The target was an Arm DNA-binding domain-containing protein from Hymenobacter.

Target sequence: MVTQFVLRTDKKDSVGRCPVHLVVYFDGVRLKCATGEKCKPADWNASRQEFRKSYPLPDDANALLARLTNDALAWWRKLRAEGEAPTVAGLRVALRPASVPEAVVVE

Starting nanobody (VHH), numbered sequentially along the chain: EVQLVESGGGLVQPGGSLRLSCTASGMTYNILSMGWYRQAPGNQRELAATITKGGITKYADSVKGRFTISRDKNTVYLQMNSLKPEDTAVYYCHLKQGLDEYFEVEYWGQGTQVTVSS

Computed backbone of the complex, before any changes:
């Protein structure tokens, strides 16, 4: 399993900010997850895959990126320890527990 | 589990034709597009052709006018005419699904070899 952060310059908003996405590769699958962070290209360090000091609260933002990476790795290590195969649905839950579909909620 | 099953590769002479097919199964999310990528020895994988759920097609410049992509539900086809030695590559079926606002996923098949040689 391989992870990286990419700045989506192809999805620039009206004020020039681009979303940062986590990209996860496993078993011939590429999953893209929105981080909720967006910045101008000048605020992004592509080689270090992190926000520059020019970004607002860069330590907090970079801690978020590290937390997402750690969540993906922890999920993957747990599956290895249990002898289970990784799935897209499992990774989605591991990265965004609150994103469980409303359809499973009883009304 | 998503599975992509490719067929139709092989060895042909220059000027020949091949038809690739790929059937996708096990999808639980919306298909955004299907298509074909190719990779020649020593090169990076590149897009050959893609088709969206709305039927919008896109082709690499090197294959325009010779390749035609089409889709019937979960099966994508690539008709390859007037084949050249430069088209020699492994051709990978590609599927893109949208999960929700935050997540999108892409799958590639195992690939089928196309060899154009005299």
């Amino acid at each position: 399993m391989v992870t990286q952060f990419v700045l989506r310059t192809d999805k620039k908003d009206s004020v020039g900010r681009c979303p940062v996405h986590l990209v996860v590769y496993f078993d011939g699958v590429r999953l893209k997850c929105a981080t909720g962070e967006k910045c101008k290209p000048a605020d992004w360090n592509a080689s270090r895959q992190e926000f520059r000091k020019s970004y607002p609260l860069p330590d907090d933002a970079n801690a978020l990126l590290a937390r997402l990476t750690n969540d993906a790795l922890a999920w993957w290590r747990k599956l290895r320890a249990e002898g289970e195969a990784p799935t897209v649905a499992g990774l989605r839950v591991a990265l965004r527990p609150a994103s469980v579909p409303e359809a499973v909620v009883v009304e | 589990e998503v599975q992509l099953v490719e067929s139709g590769g092989g060895l042909v002479q220059p000027g020949g034709s091949l038809r690739l097919s790929c059937t996708a199964s096990g999808m639980t999310y919306n298909i955004l597009s299907m298509g074909w990528y190719r990779q020649a020895p020593g090169n990076q994988r590149e897009l050959a052709a893609t088709i969206t759920k709305g039927g919008i097609t896109k082709y690499a410049d090197s294959v325009k006018g010779r390749f035609t992509i089409s889709r019937d539900k979960n099966t994508v086809y690539l008709q390859m005419n007037s084949l050249k030695p430069e088209d020699t590559a492994v051709y990978y079926c590609h599927l893109k699904q949208g999960l929700d606002e935050y997540f999108e996923v892409e799958y590639w098949g195992q690939g089928t070899q196309v060899t154009v040689s005299s």

All structures and binding outcomes were computed from models of the complex, and none was measured.

## Mutant 1: L99→S/F103→V/V105→F

Three hydrophobic CDR3 residues were replaced in the starting design, which served as the first parent. L99 had contacted target V88, F103 had rested against target L31, C33, R92, L95 and R96, and V105 had touched target L31 and V88. The predicted binding outlook was strongly negative. The mutant could not be placed reliably on the target, probably because its nonpolar surface no longer fitted, although no single mutation could be blamed.

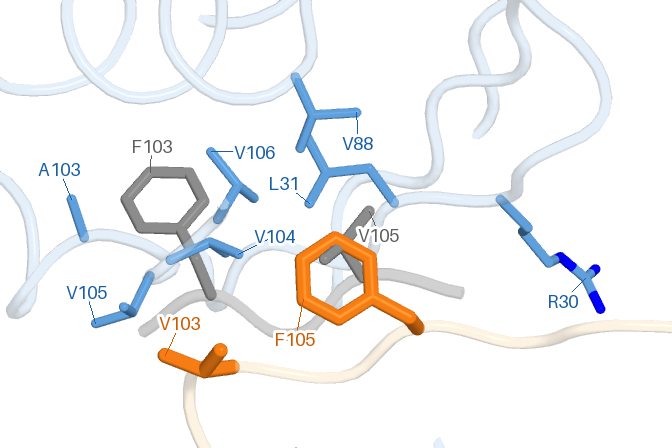
Binder F103→V and V105→F near target R30, L31 and V88, with old side chains in gray, new ones in orange and target residues in blue. Only one of the repeated predictions is pictured each time, with dashes for its possible hydrogen bonds; the text counts only contacts that most of the models share.

## Mutant 2: L99→V/D100→N/E106→G

This mutant shortened L99, beside target V88, and removed two CDR3 charges. D100 had formed a salt bridge with target R92, while E106 had paired with target R30 and K32 and made a backbone hydrogen bond to R30. The mutant was predicted to be a far worse binder than the parent. No dependable binding mode emerged, plausibly because this basic surface had lost acidic partners, though the other changes in size and flexibility may have contributed.

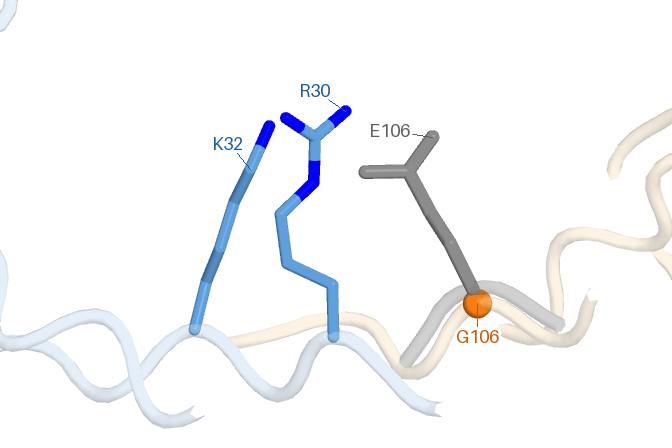
Binder E106→G, overlaid on the parent's pose, with target R30 and K32.

## Mutant 3: E106→W

Binder E106, the acidic partner of target R30 and K32, was changed alone to tryptophan. Placed in the parent, the mutation shifted predicted binding very unfavorably. The binder's position became uncertain. Tryptophan cannot form salt bridges and is much larger than glutamate, so lost charge, added bulk or both were likely responsible.

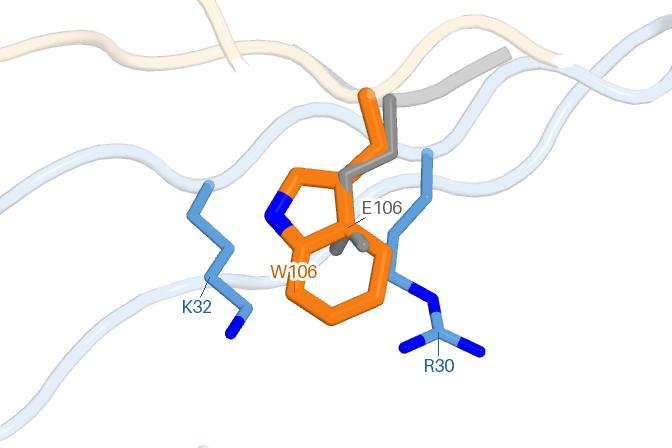
Binder E106→W beside target R30 and K32.

## Mutant 4: N30→S

Binder N30, in CDR1, had made no consistent contact with the target. With serine there, binding was expected to be on par with the parent's. The serine also stayed clear of the target, which probably explained the tolerance, and the parent was retained.

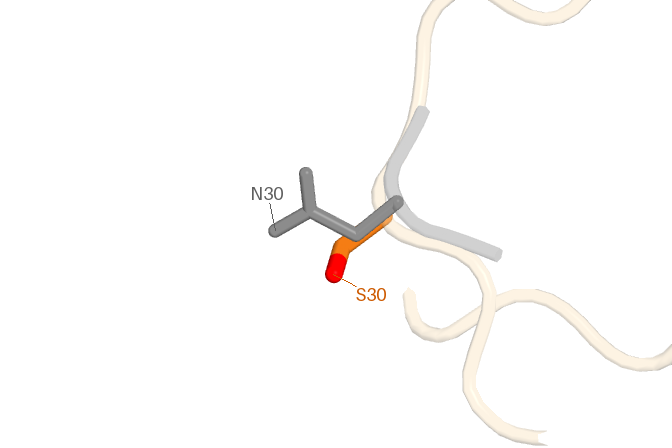
Binder N30→S, with no target residue close enough to be drawn.

## Mutant 5: Y107→Q

Glutamine replaced Y107, a CDR3 residue that had lain against target V29. The resulting complex was predicted to be looser than the parent's. Q107 still reached V29, but binder F103 lost contact with target L95, and binder E104 lost its salt bridge to target K32. The tyrosine may therefore have helped to seat the neighboring stretch of CDR3.

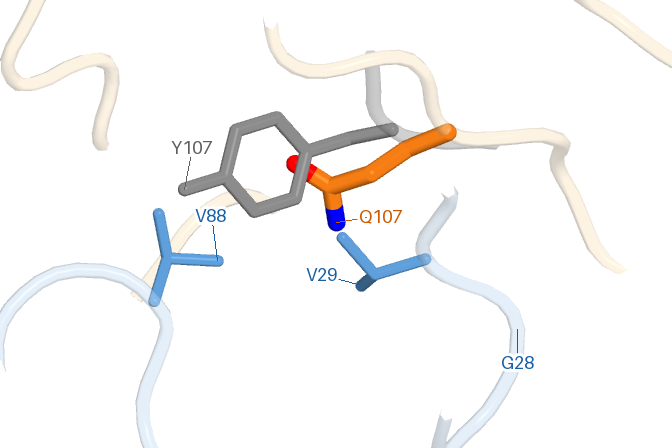
Binder Y107→Q with target G28, V29 and V88.

## Mutant 6: Y102→F

This mutation removed the hydroxyl from CDR3 residue Y102, which had touched target A34 and R96 and shared a backbone hydrogen bond with A34. Predicted affinity was essentially unchanged, and the parent was kept. F102 preserved the interactions with A34 and touched target P101 in place of R96, suggesting that the hydroxyl contributed little.

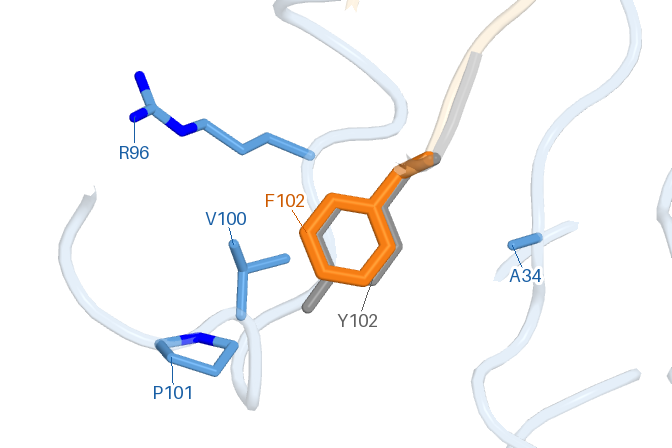
Binder Y102→F with target A34, R96, V100 and P101.

## Mutant 7: E104→P

Proline replaced CDR3 residue E104, which had held target K32 through both a backbone hydrogen bond and a salt bridge. The computed outlook for binding was strongly negative. The models gave no trustworthy arrangement of the complex. Proline lacks both a charge and a backbone NH, and it fits poorly into paired strands, so it probably disrupted the pairing of CDR3 with the target strand.

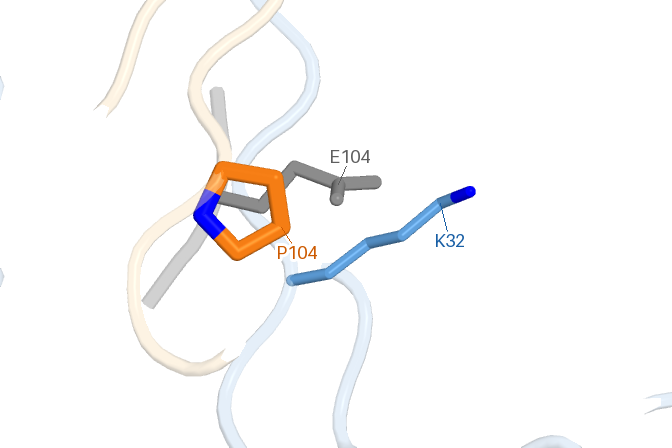
Binder E104→P, overlaid on the parent's pose, with target K32.

## Mutant 8: N30→S/Q97→L/E106→D

Neither binder N30 nor CDR3 residue Q97 had engaged the target consistently, whereas E106 had paired with target R30 and K32. The triple mutant was predicted to be a better binder and became the new parent.

D106 kept the glutamate's interactions, and binder S30 and L97 made no steady target contact. Binder D100 gained a salt bridge with target R96, while binder K96 came close to the like charges of target R30 and K32. The shorter acid or the new leucine may have adjusted how CDR3 sat, but their effects were not separated. N30→S alone had been neutral.

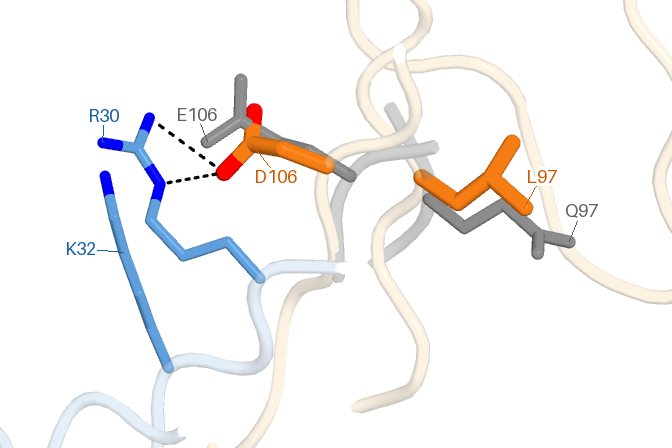
Binder E106→D and Q97→L with target R30 and K32.

## Mutant 9: Y107→F

In the new parent, the hydroxyl was removed from binder Y107, which had contacted target V29. This shifted modelled binding unfavorably. F107 still lay against V29, so the contacts did not explain the loss, but an aromatic ring alone appeared insufficient here.

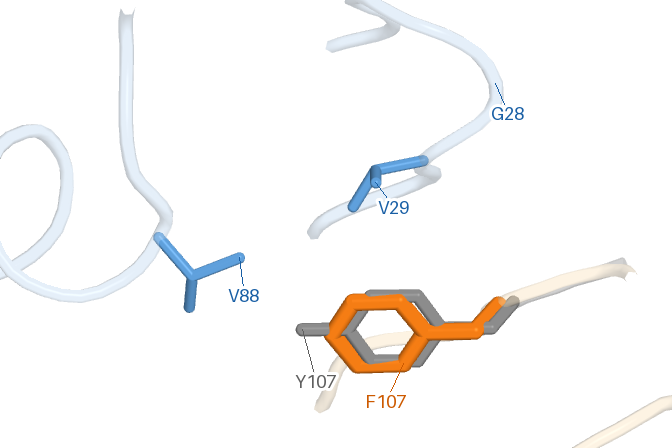
Binder Y107→F with target G28, V29 and V88.

## Mutant 10: Y107→G

Glycine replaced binder Y107, removing the side chain next to target V29. Binding was expected to be much weaker than the parent's. The mutant had no well-defined position on the target. Loss of the V29 contact, together with a more flexible backbone, may have unsettled this end of CDR3.

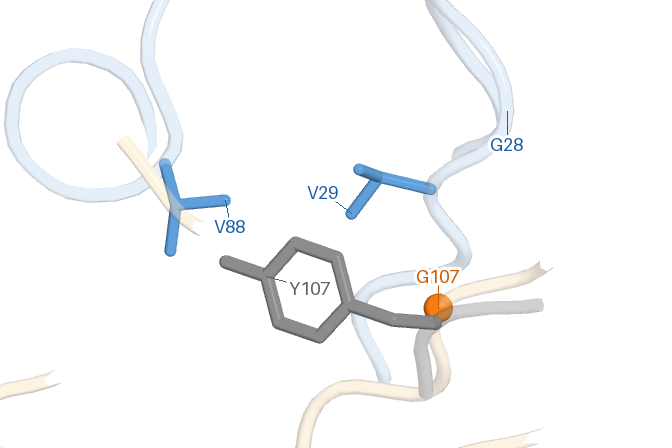
Binder Y107→G with target G28, V29 and V88.

## Mutant 11: E104→D

Binder E104 was shortened to aspartate. In this parent it had formed salt bridges with target R8 and K32, lying against K32 and hydrogen bonding to its backbone. The modelled complex was about as tight as before, and the parent was retained. D104 kept the K32 interactions but not the bridge to R8, and binder D100 lost its bridge to target R96. Those lost pairs thus seemed to add little.

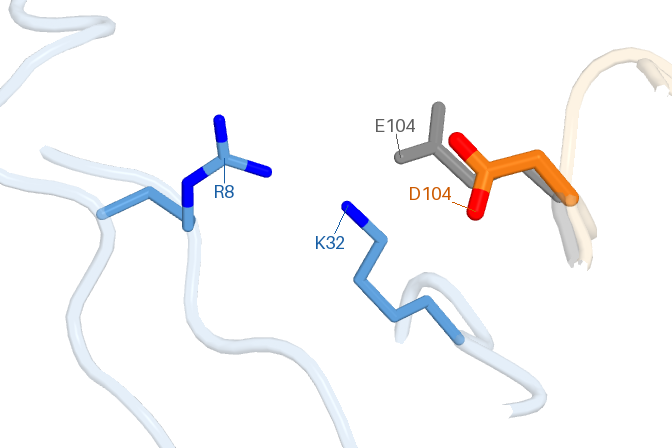
Binder E104→D with target R8 and K32.

## Mutant 12: Y107→S

Serine put a small, hydroxyl-bearing side chain where binder Y107 had met target V29. Predicted affinity was reduced. S107 only grazed target G28 and V29, and new contacts from binder L99 and V105 to target V88 did not make up the difference. Together with the glutamine, phenylalanine and glycine results, this suggested that the position needed tyrosine's ring and hydroxyl together.

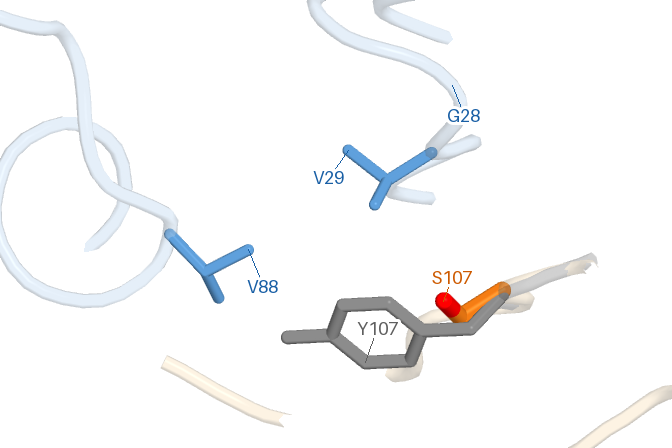
Binder Y107→S with target G28, V29 and V88.

## Mutant 13: Y102→M/E104→Q/D106→E

Binder Y102, E104 and D106 had made backbone hydrogen bonds with target A34, K32 and R30, respectively, and the two acids had also paired with nearby basic side chains. With all three replaced, the predicted binding outlook was strongly negative.

The backbone bonds survived, as did the salt bridges at position 106. However, Q104 lost the bridges to target R8 and K32, and M102 leaned on target P97 rather than A34. Backbone pairing alone was apparently not enough. Loss of the charge or the aromatic ring may have mattered, as may the return to glutamate at 106.

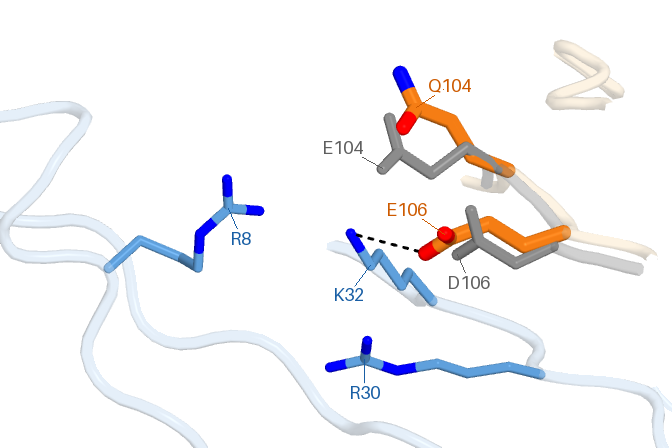
Binder D106→E and E104→Q with target R8, R30 and K32.

## Mutant 14: K96→Y

Tyrosine replaced CDR3 residue K96, whose positive charge had sat close to target R30 and K32. The mutant was predicted to bind about as well as the parent and was not carried forward. Y96 brushed target R8 and K32, while binder E104 gave up its side-chain interactions with K32 and paired with target K11. Any relief from repulsion may have been offset by this rearrangement.

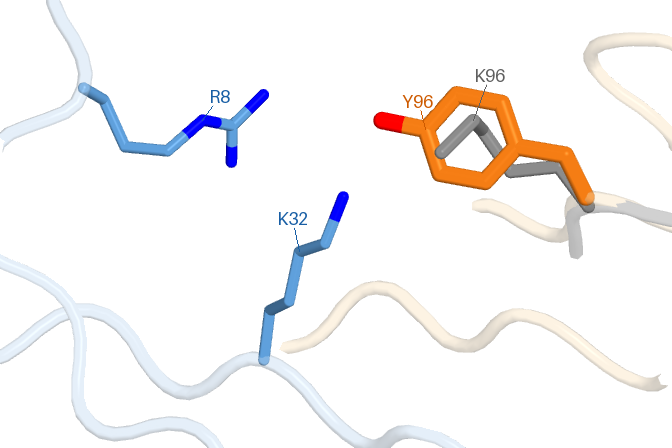
Binder K96→Y with target R8 and K32.

## Mutant 15: G98→R

CDR3 residue G98 had made no persistent target contact. Arginine at this position shifted predicted binding favorably, and the mutant became the parent.

R98 itself only approached the like charge of target K11. Binder W108, in the framework, gained a backbone hydrogen bond with target G28. Meanwhile, binder D100 and D106 lost their salt bridges to target R96 and K32, respectively, and binder E104 no longer lay against K32. These mixed changes gave no clear explanation, although replacing a flexible glycine may have steadied the loop.

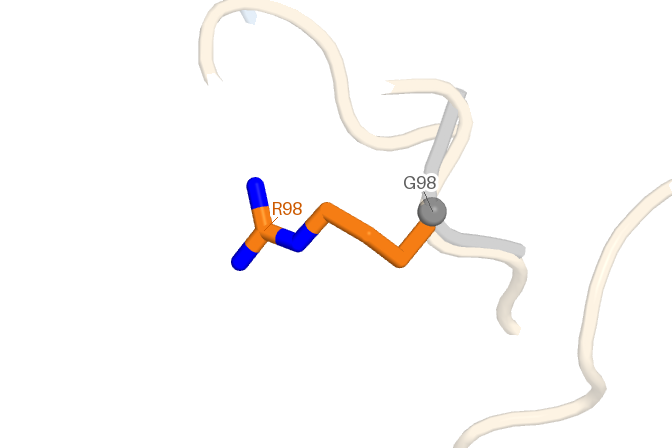
Binder G98→R, with no target residue close enough to be drawn.

## Mutant 16: Y29→S/F103→L/D106→Y

In the parent, CDR1 residue Y29 had hydrogen bonded to target R92. Binder F103 had nestled among target L31, C33, R92, L95 and R96, and binder D106 had held target R30 by backbone and charge. With all three mutated, binding was expected to be far weaker. No reliable complex was obtained. The result echoed earlier losses involving positions 103 and 106, but the individual contributions were unresolved.

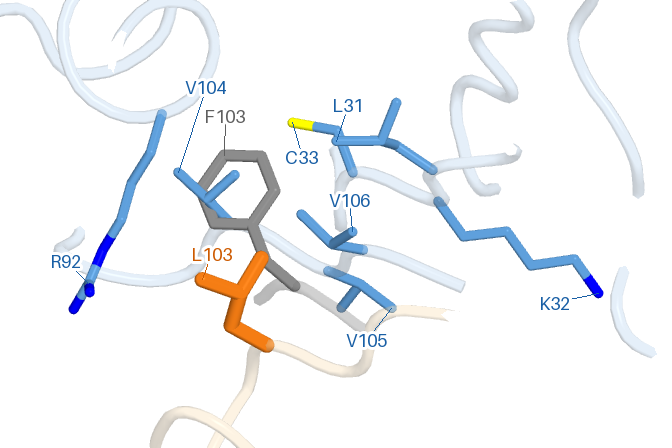
Binder F103→L near target L31, K32, C33 and R92.

## Mutant 17: Y102→L/D106→L/Y107→Q

Binder Y102 had bonded to the backbone of target A34 and touched target R96, D106 had paired with target R30, and Y107 had contacted target V29 and V88. The complex bearing all three mutations was predicted to be much looser than the parent's. Its geometry could not be assigned with confidence. Y107→Q had already been unfavorable alone, and losing the acid at 106 probably added to the cost.

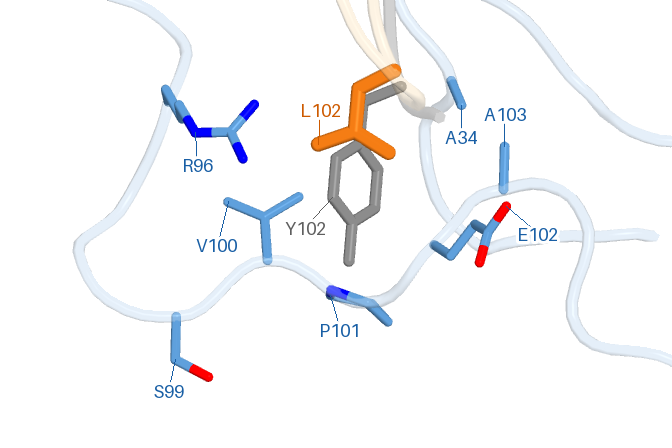
Binder Y102→L near target A34, R96, V100 and P101.

## Mutant 18: Y29→F

Phenylalanine replaced binder Y29, which had hydrogen bonded to target R92. Computed affinity was about the same, and the parent was kept. F29 made only glancing contact with R92, implying that the hydrogen bond offered little net benefit.

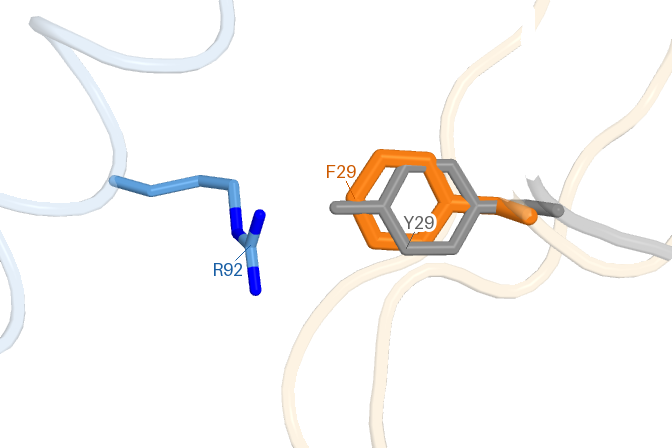
Binder Y29→F beside target R92.

## Mutant 19: Y29→G

Binder Y29, the hydrogen-bond partner of target R92, was next reduced to glycine. The predicted binding outlook was positive, and the mutation was retained. G29 had no regular contact with the target, while binder E104 again lay against target K32. Since removing only the hydroxyl had been neutral, losing the ring or freeing the CDR1 backbone may have let CDR3 settle better, though the contacts did not establish this.

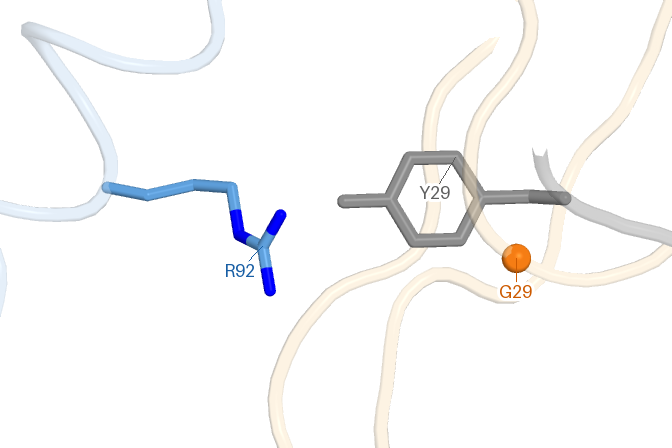
Binder Y29→G beside target R92.

## The best design and what the predictions favored

Mutant 19 was the best design overall, carrying Y29→G/N30→S/Q97→L/G98→R/E106→D. It was predicted to bind far better than the starting nanobody, and its interface was modelled with moderate confidence.

Final sequence: EVQLVESGGGLVQPGGSLRLSCTASGMTGSILSMGWYRQAPGNQRELAATITKGGITKYADSVKGRFTISRDKNTVYLQMNSLKPEDTAVYYCHLKLRLDEYFEVDYWGQGTQVTVSS

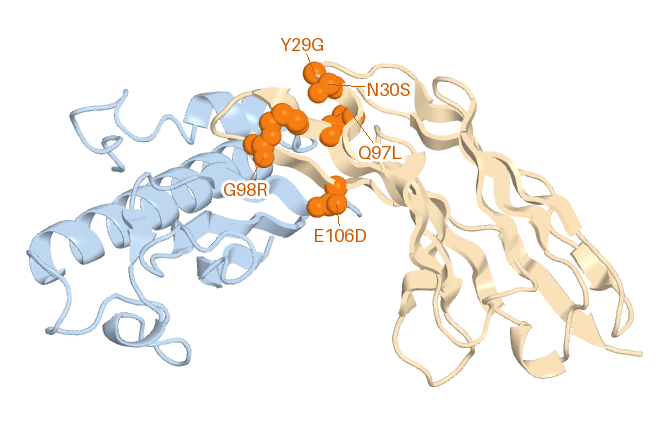
The whole final complex, with the target in pale blue, the binder in pale orange and side chains that differ from the start as orange spheres.

The predictions favored a CDR3 running alongside the target strand, with binder positions 102, 104 and 106 making backbone hydrogen bonds to target A34, K32 and R30. Acidic side chains suited the basic face of that strand. Glutamate or aspartate served at 104, and the best design carried aspartate at 106. Binder D100 supplied a further salt bridge to target R92, and either tyrosine or phenylalanine was accepted at 102.

Nonpolar contact centered on binder F103, against target L31, C33, R92 and L95, with support from binder L99 and V105, although these three were only mutated in combinations. At binder position 107, beside target V29 and V88, tyrosine was preferred to every replacement tried. The gains traceable to single mutations lay outside this core, with arginine at binder position 98 and glycine at 29, and probably acted indirectly.

The predictions argued against proline at 104, against replacing Y107, and against exchanging the acid at 106 for a bulky neutral residue. They also disfavored the combinations that shrank F103 or removed negative charge from CDR3.